Reading a minibinder interface one swap at a time

The target is an AraC effector-binding domain-containing protein from Listeriaceae, or possibly one domain of it: MALSAARFEEHEGFTAVAFVWQGTFEEAFHGEVHKTIKKMQAWAKEQESLDFDNTLLGMSVHNLEDGFTHYSAVKANWKPTDVPEDMEWVEIPAHTYFVCDHIAGTDINDTYKEVAKRIEARDYRPYITAEYPVFDELPFKIEVYSMIDTPRNEQGFHIMIPVVKHLE

The starting design is an 82-residue minibinder: LRRLVAKFPSVEDFARVVDKIVNAPSPTNIDFLRDRHIESPEELRTMAHVIREVSEARRNRRRGETSLGYTRRAIDRLLAEE

Computed backbone of the complex, before any changes:
């Protein structure tokens, strides 16, 4: 199955502000991570000075034994000292990214398997590991959602994976 | 665990879902369980237990083992214990 809009892209980097959720998978199953996403959506609607192009960034990191951390973020050209105390400043580095779309209604697991195959086929590796094309060990992988909708598998969304060229 | 796995077409399909949750966690992966009618407190506790065991298998990943590989290995071990 071919990925939609798949390409390698140089990205200049940018900064964002995020609400951070951290918890167990069981807490996530009960919808706790979605509460953080809705909090970000509500907050962003009140921000007249931000130009986030109606996009919501989702970055999840499996950094806990029985859970994960989720950053629900919007682009903001702010200094770290200007970020509200209950939010975090996040820097998305300038880098080569593999980018593609997850096609609405398809299985996200199949999408990420194909992403891994495409990255390896071009002699790239995910930024932090090159052992096998599994990208849950990336320091960040970025899913780009519409601000209007709650992120769901049924909707398409944009994927950005930082990659490095195989050094040999 | 067998009753939960029986809600999937196969153990392999169950393993793919678990692999996705553990190795690509996101709000979209969590909602996928609801689409499969996995919502009861007991079912969610069982899923959390499976995920915990898969996370341990990830830490003890064998050289060259894929994420689906250690996920399936952990699931097979849990099934054998029942």

On the target, the site includes a helical stretch bearing Phe25, Phe29 and His34, strands carrying His70, Glu143 and Phe157, and another helix with Ile108 and Asn109. The binder faces it with its second, third and fourth helices and the loop leading into the third.

All structures and outcomes here are computed predictions, and none has been measured. Each variant makes one swap in the parent sequence, meaning the best design so far, and the swap is carried forward only if the variant ranks higher.

1. Where does the threonine 66 to serine variant land relative to the parent sequence? Result: on par in predicted binding. This binder loop position has no lasting contact with the target as either residue, so losing a methyl group probably matters little. Binder Arg59 stops resting against target Glu65, at no evident cost.

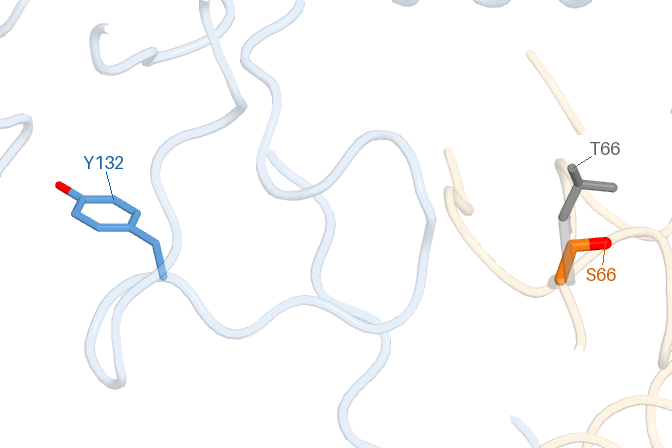
Threonine 66 to serine, with the old side chain in gray, the new one in orange and target Tyr132 in blue. Here and below, any dashes link polar atoms that lie close in one sampled model; the discussion ignores those that don't recur across predictions.

2. Does arginine 34 to glutamate make this a weaker binder? Result: yes, it is predicted to be weaker. Arg34, in the binder's third helix, has no steady target contact in the parent sequence, yet the variant cannot be placed with confidence. The charge reversal may be responsible, but the contacts do not show how.

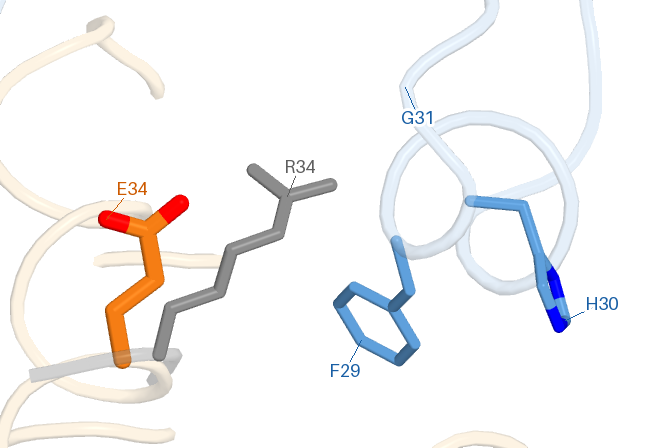
Arginine 34 to glutamate, overlaid on the parent's pose, with target Phe29, His30 and Gly31.

3. Would arginine 58 to tyrosine hurt binding? Result: no, the swap is predicted to be essentially neutral. In the binder's fourth helix, Arg58 hydrogen bonds to target His62. Tyrosine instead lies against target Val134 and Phe135 and bonds to the Val134 backbone, apparently an even trade.

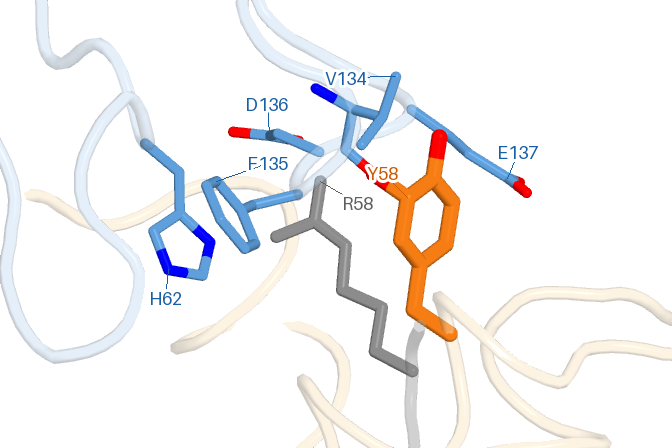
Arginine 58 to tyrosine, with target His62, Val134 and Phe135.

4. Is the alanine 24 to glutamate variant a stronger binder than the parent sequence, or a weaker one? Result: a far weaker one, by prediction. Ala24, in the binder loop before the third helix, only grazes target Lys141, and the variant has no reliable bound arrangement. Glutamate might seem a good partner for lysine, but there may be no room for a long, charged side chain.

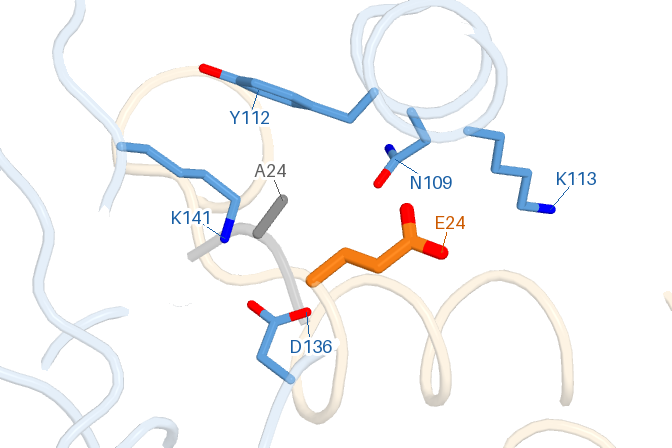
Alanine 24 to glutamate, with target Tyr112, Asp136 and Lys141.

5. What happens to binding on changing arginine 52 to isoleucine? Result: predicted binding stays put. Arg52, on the binder's fourth helix, forms a salt bridge with target Asp66, which isoleucine hardly reaches. Binder Thr28 also loses contact with target Arg152. The bridge seems to add little, as is common when water competes for the charges.

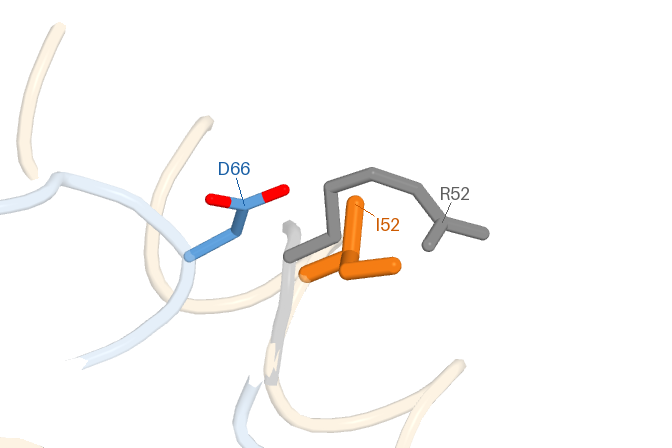
Arginine 52 to isoleucine, with target Asp66.

6. Is threonine 28 to alanine an improvement? Result: yes, predicted binding improves, and this becomes the parent sequence. Early in the binder's third helix, Thr28 touches target Tyr145, Pro151, Arg152 and Phe157, whereas alanine sits against Ile108 and Phe157. Binder Ile30 now reaches target His34 and binder Asp35 hydrogen bonds to target Asn153, though binder Pro25 loses its backbone bond to target Ser60. The smaller side chain may let the helix seat better.

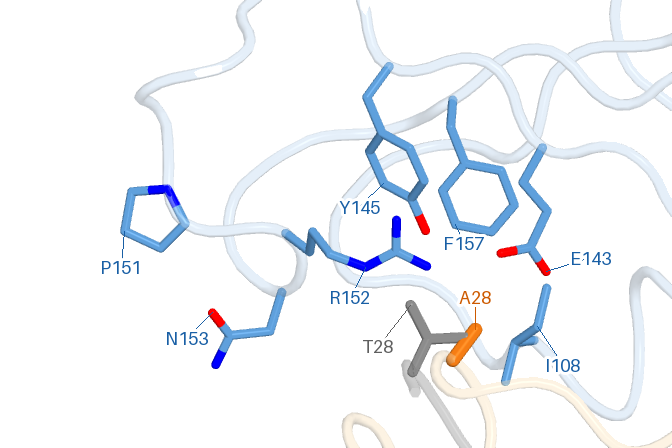
Threonine 28 to alanine, with target Ile108, Tyr145, Pro151, Arg152 and Phe157.

7. Where does serine 26 to arginine land against the new parent sequence? Result: far below it in predicted binding. Ser26, in the binder loop, hydrogen bonds to target Glu143. Arginine could pair with that acid in principle, but no convincing complex emerges. The likely reason is that a short hydroxyl fits where a long side chain cannot.

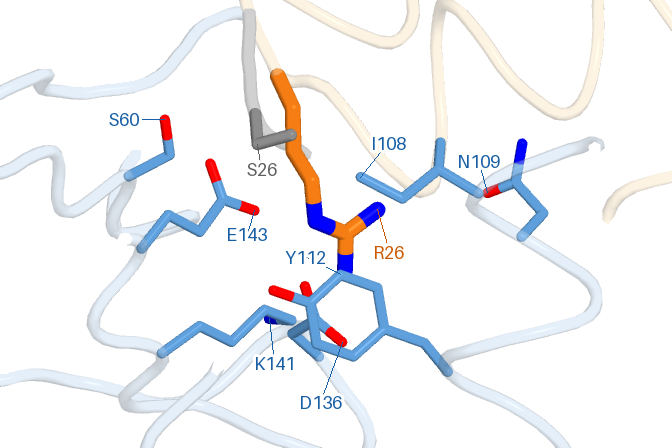
Serine 26 to arginine, with target Tyr112, Lys141 and Glu143.

8. Does alanine 28 to tyrosine weaken the binder? Result: yes, modelled binding is far weaker. Tyrosine keeps alanine's contacts with target Ile108 and Phe157, adds Pro151, Arg152, Asn153 and Gln155, and hydrogen bonds to the target backbone. Binder Ile30, however, comes away from target His34. The ring may prop the helix out of its preferred position, at a cost the added contacts cannot repay.

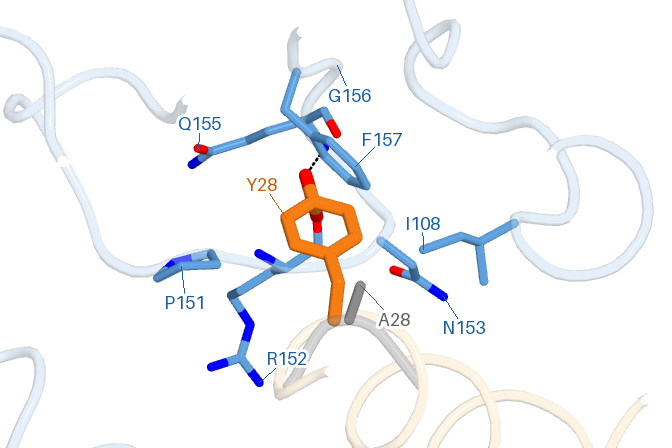
Alanine 28 to tyrosine, with target Ile108, Arg152, Gln155 and Phe157.

9. Is there any harm in valine 22 to threonine? Result: no, computed binding is about the same. Val22, in the binder's second helix, bonds through its backbone to target His62, while threonine just brushes Phe25, His62 and Asp136. The two side chains have nearly the same shape, which may explain the tolerance.

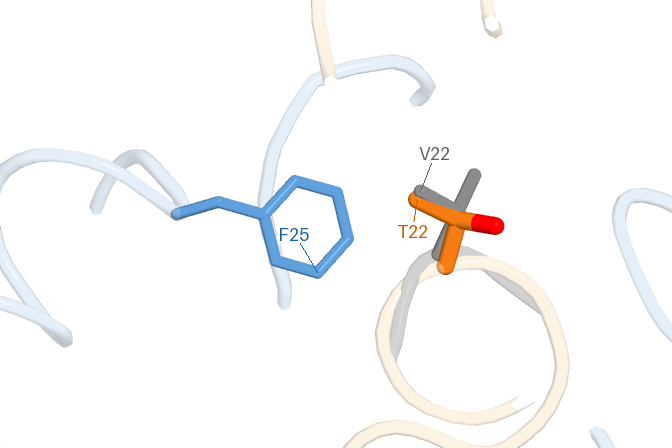
Valine 22 to threonine, with target Phe25.

10. Which better describes aspartate 35 to tyrosine, stronger or weaker? Result: weaker, according to the prediction. Asp35, on the binder's third helix, hydrogen bonds to target Asn153. Tyrosine bonds to Arg152 instead, and binder Val22 loses its backbone bond to target His62. A short polar group seems better matched to this target loop.

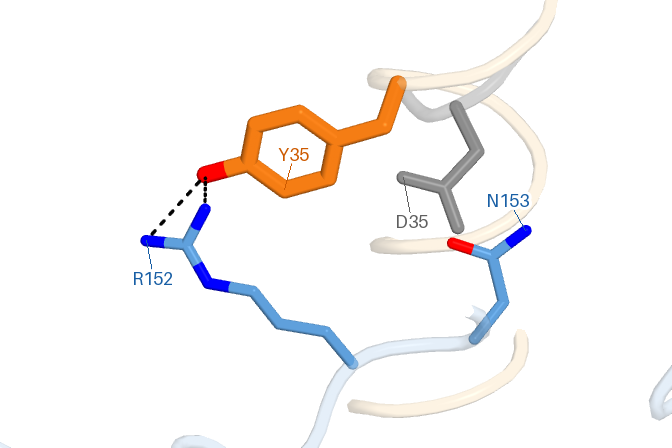
Aspartate 35 to tyrosine, with target Arg152 and Asn153.

11. What does alanine 28 to leucine do to binding? Result: predicted binding falls sharply. Alanine's partners, target Ile108 and Phe157, are hydrophobic and should suit leucine chemically, yet the variant finds no dependable docking position. With threonine and tyrosine also ranking below alanine, size looks like the limit here.

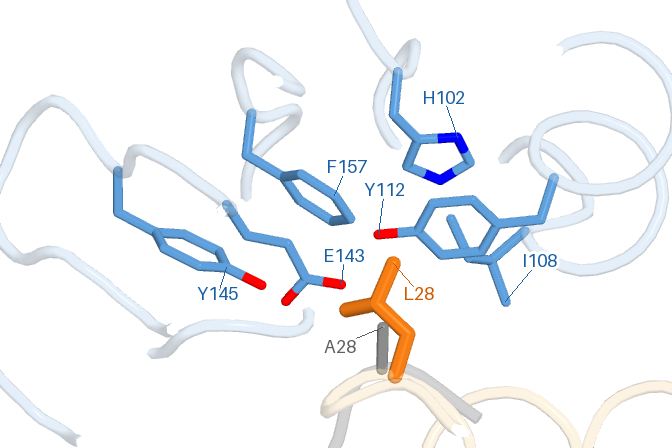
Alanine 28 to leucine, overlaid on the parent's pose, with target Ile108, Tyr145 and Phe157.

12. Does alanine 48 to phenylalanine improve binding? Result: no, it is a large predicted regression. Ala48, in the binder's fourth helix, rests on target Glu26. Phenylalanine also reaches target Phe29, but binder Met47 and Ile51 both lose that ring, and binder Asp35 loses its bond to target Asn153. The added bulk appears to displace existing hydrophobic packing.

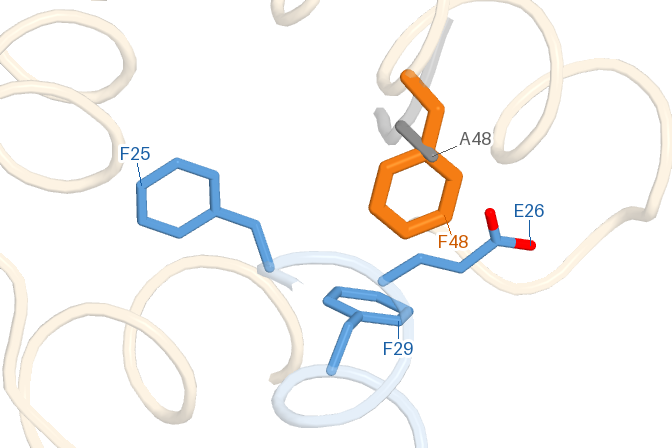
Alanine 48 to phenylalanine, with target Phe25, Glu26 and Phe29.

13. How does aspartate 31 to glycine rank beside the parent sequence? Result: far below it in computed binding. Asp31, in the binder's third helix, hydrogen bonds to target His34 and lies against Asn153. With glycine, the binder's placement becomes uncertain. The swap removes the bonding group and may also loosen the helix, and this variant cannot separate the two effects.

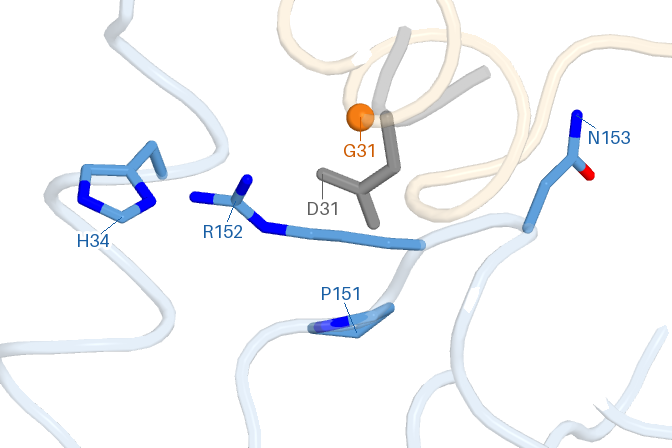
Aspartate 31 to glycine, with target His34 and Asn153.

14. Does proline 27 to serine make binding weaker? Result: yes, much weaker in the prediction. Pro27 opens the binder's third helix and nestles against target Val33, Ile37 and His70, which serine only skims. Binder Val22 also loses its bond to target His62, and binder Ile30 its contact with target His34. Proline probably supplies both a nonpolar surface and a rigid backbone.

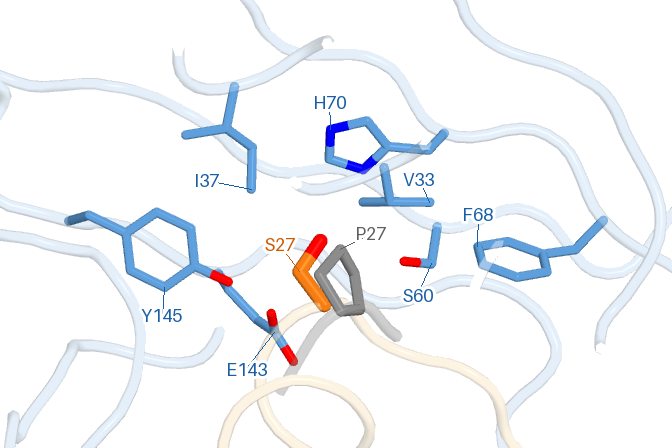
Proline 27 to serine, with target Val33, Ile37 and His70.

15. Would binding suffer from valine 17 to alanine? Result: yes, it is expected to suffer badly. Val17, on the binder's second helix, leans on target Asn109, while alanine makes no lasting contact. Binder Asp31 and Asp35 also lose their hydrogen bonds to target His34 and Asn153, suggesting that valine helps position the wider interface.

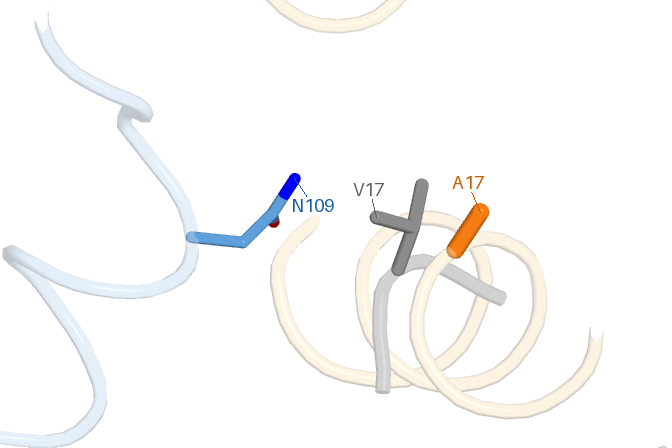
Valine 17 to alanine, with target Asn109.

16. Is the asparagine 29 to alanine variant stronger or weaker? Result: far stronger in predicted binding, and it becomes the parent sequence. Asn29, in the binder's third helix, hydrogen bonds to target Asn109, whereas alanine sits against Ile108. Binder Lys20 gains salt bridges to target Asp107 and Asp110, binder Pro25 moves from target Phe25 and His62 to Tyr112, and binder Val22 gives up its bond to His62. A small nonpolar residue seems to let the binder settle toward the target's Ile108 helix.

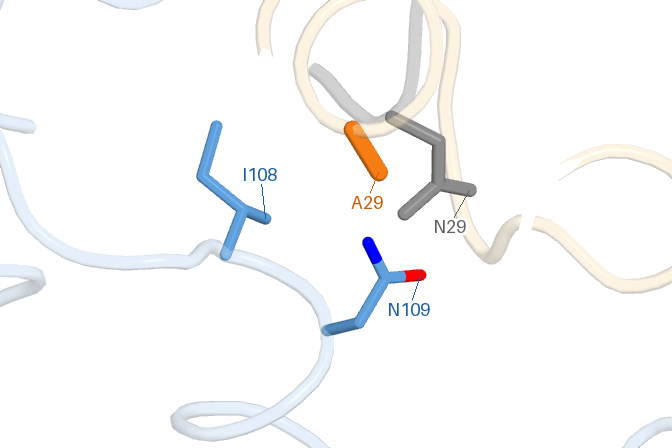
Asparagine 29 to alanine, with target Ile108 and Asn109.

17. What happens with arginine 45 to glutamate? Result: modelled binding decreases. Arg45, in the binder's fourth helix, has no regular target partner, and glutamate gains a hydrogen bond to target His30. Meanwhile, binder Pro25 leaves target Tyr112 and Lys141 for His62 and Phe68. That shift may cost more than the new bond provides.

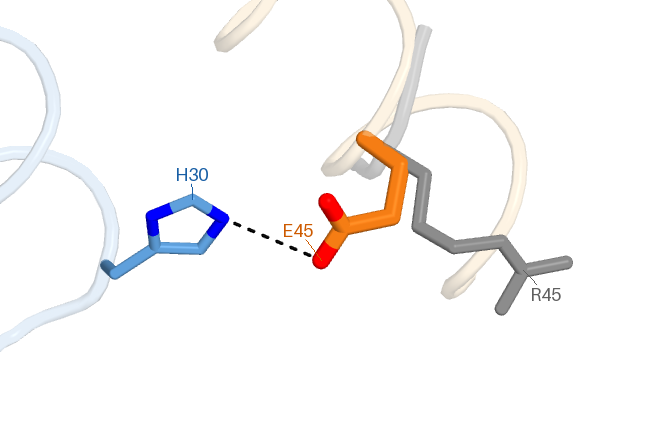
Arginine 45 to glutamate, with target His30.

18. Does lysine 20 to aspartate represent an improvement? Result: no, a predicted regression. Lys20, on the binder's second helix, forms salt bridges with target Asp107 and Asp110. Aspartate still touches target Asn109 but pairs with Lys113 instead. Binder Ile21 loses target Phe29, and binder Pro25 again leaves Tyr112 and Lys141. A positive charge appears to suit this acidic patch better.

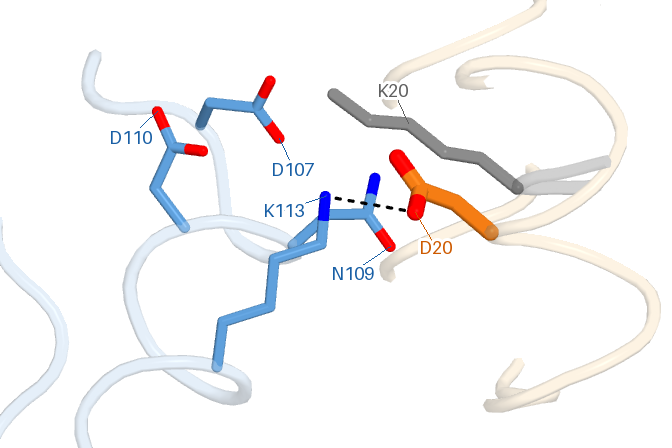
Lysine 20 to aspartate, with target Asp107, Asn109, Asp110 and Lys113.

The best design is variant 16, which carries threonine 28 to alanine and asparagine 29 to alanine. It ranks far above the start, and its interface is predicted with confidence.

Its sequence is: LRRLVAKFPSVEDFARVVDKIVNAPSPAAIDFLRDRHIESPEELRTMAHVIREVSEARRNRRRGETSLGYTRRAIDRLLAEE

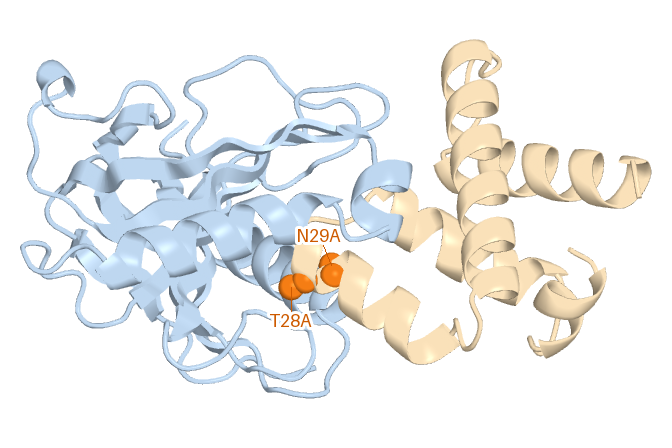
The final complex, with the target in pale blue, the binder in pale orange and the changed side chains, Ala28 and Ala29, as orange spheres.

So what does this target want from a binder? The predictions favor compact side chains where the binder's loop enters its third helix: alanine at 24, serine at 26 to bond with target Glu143, proline at 27 against target Val33 and His70, and alanine at 28 and 29 near target Ile108. Further along, they favor aspartates at 31 and 35 for hydrogen bonds to target His34 and Asn153. In the second helix, they favor valine at 17 and lysine at 20, the latter facing target Asp107 and Asp110.

In the final model, target Phe29 is surrounded by binder Ile21, Ile30, Ile38, Leu44, Met47 and Ile51, although no swap tests these directly. Binder Arg34 also lies against Phe29 and bonds to its backbone. Binder positions 22, 52, 58 and 66 each tolerate the one swap tried.

The predictions argue against bulk at binder positions 24, 26, 28, 35 and 48, against negative charge at 20, 34 and 45, and against trimming Val17, Pro27 or Asp31. On this surface, they favor a close fit over a larger side chain that simply touches more of the target.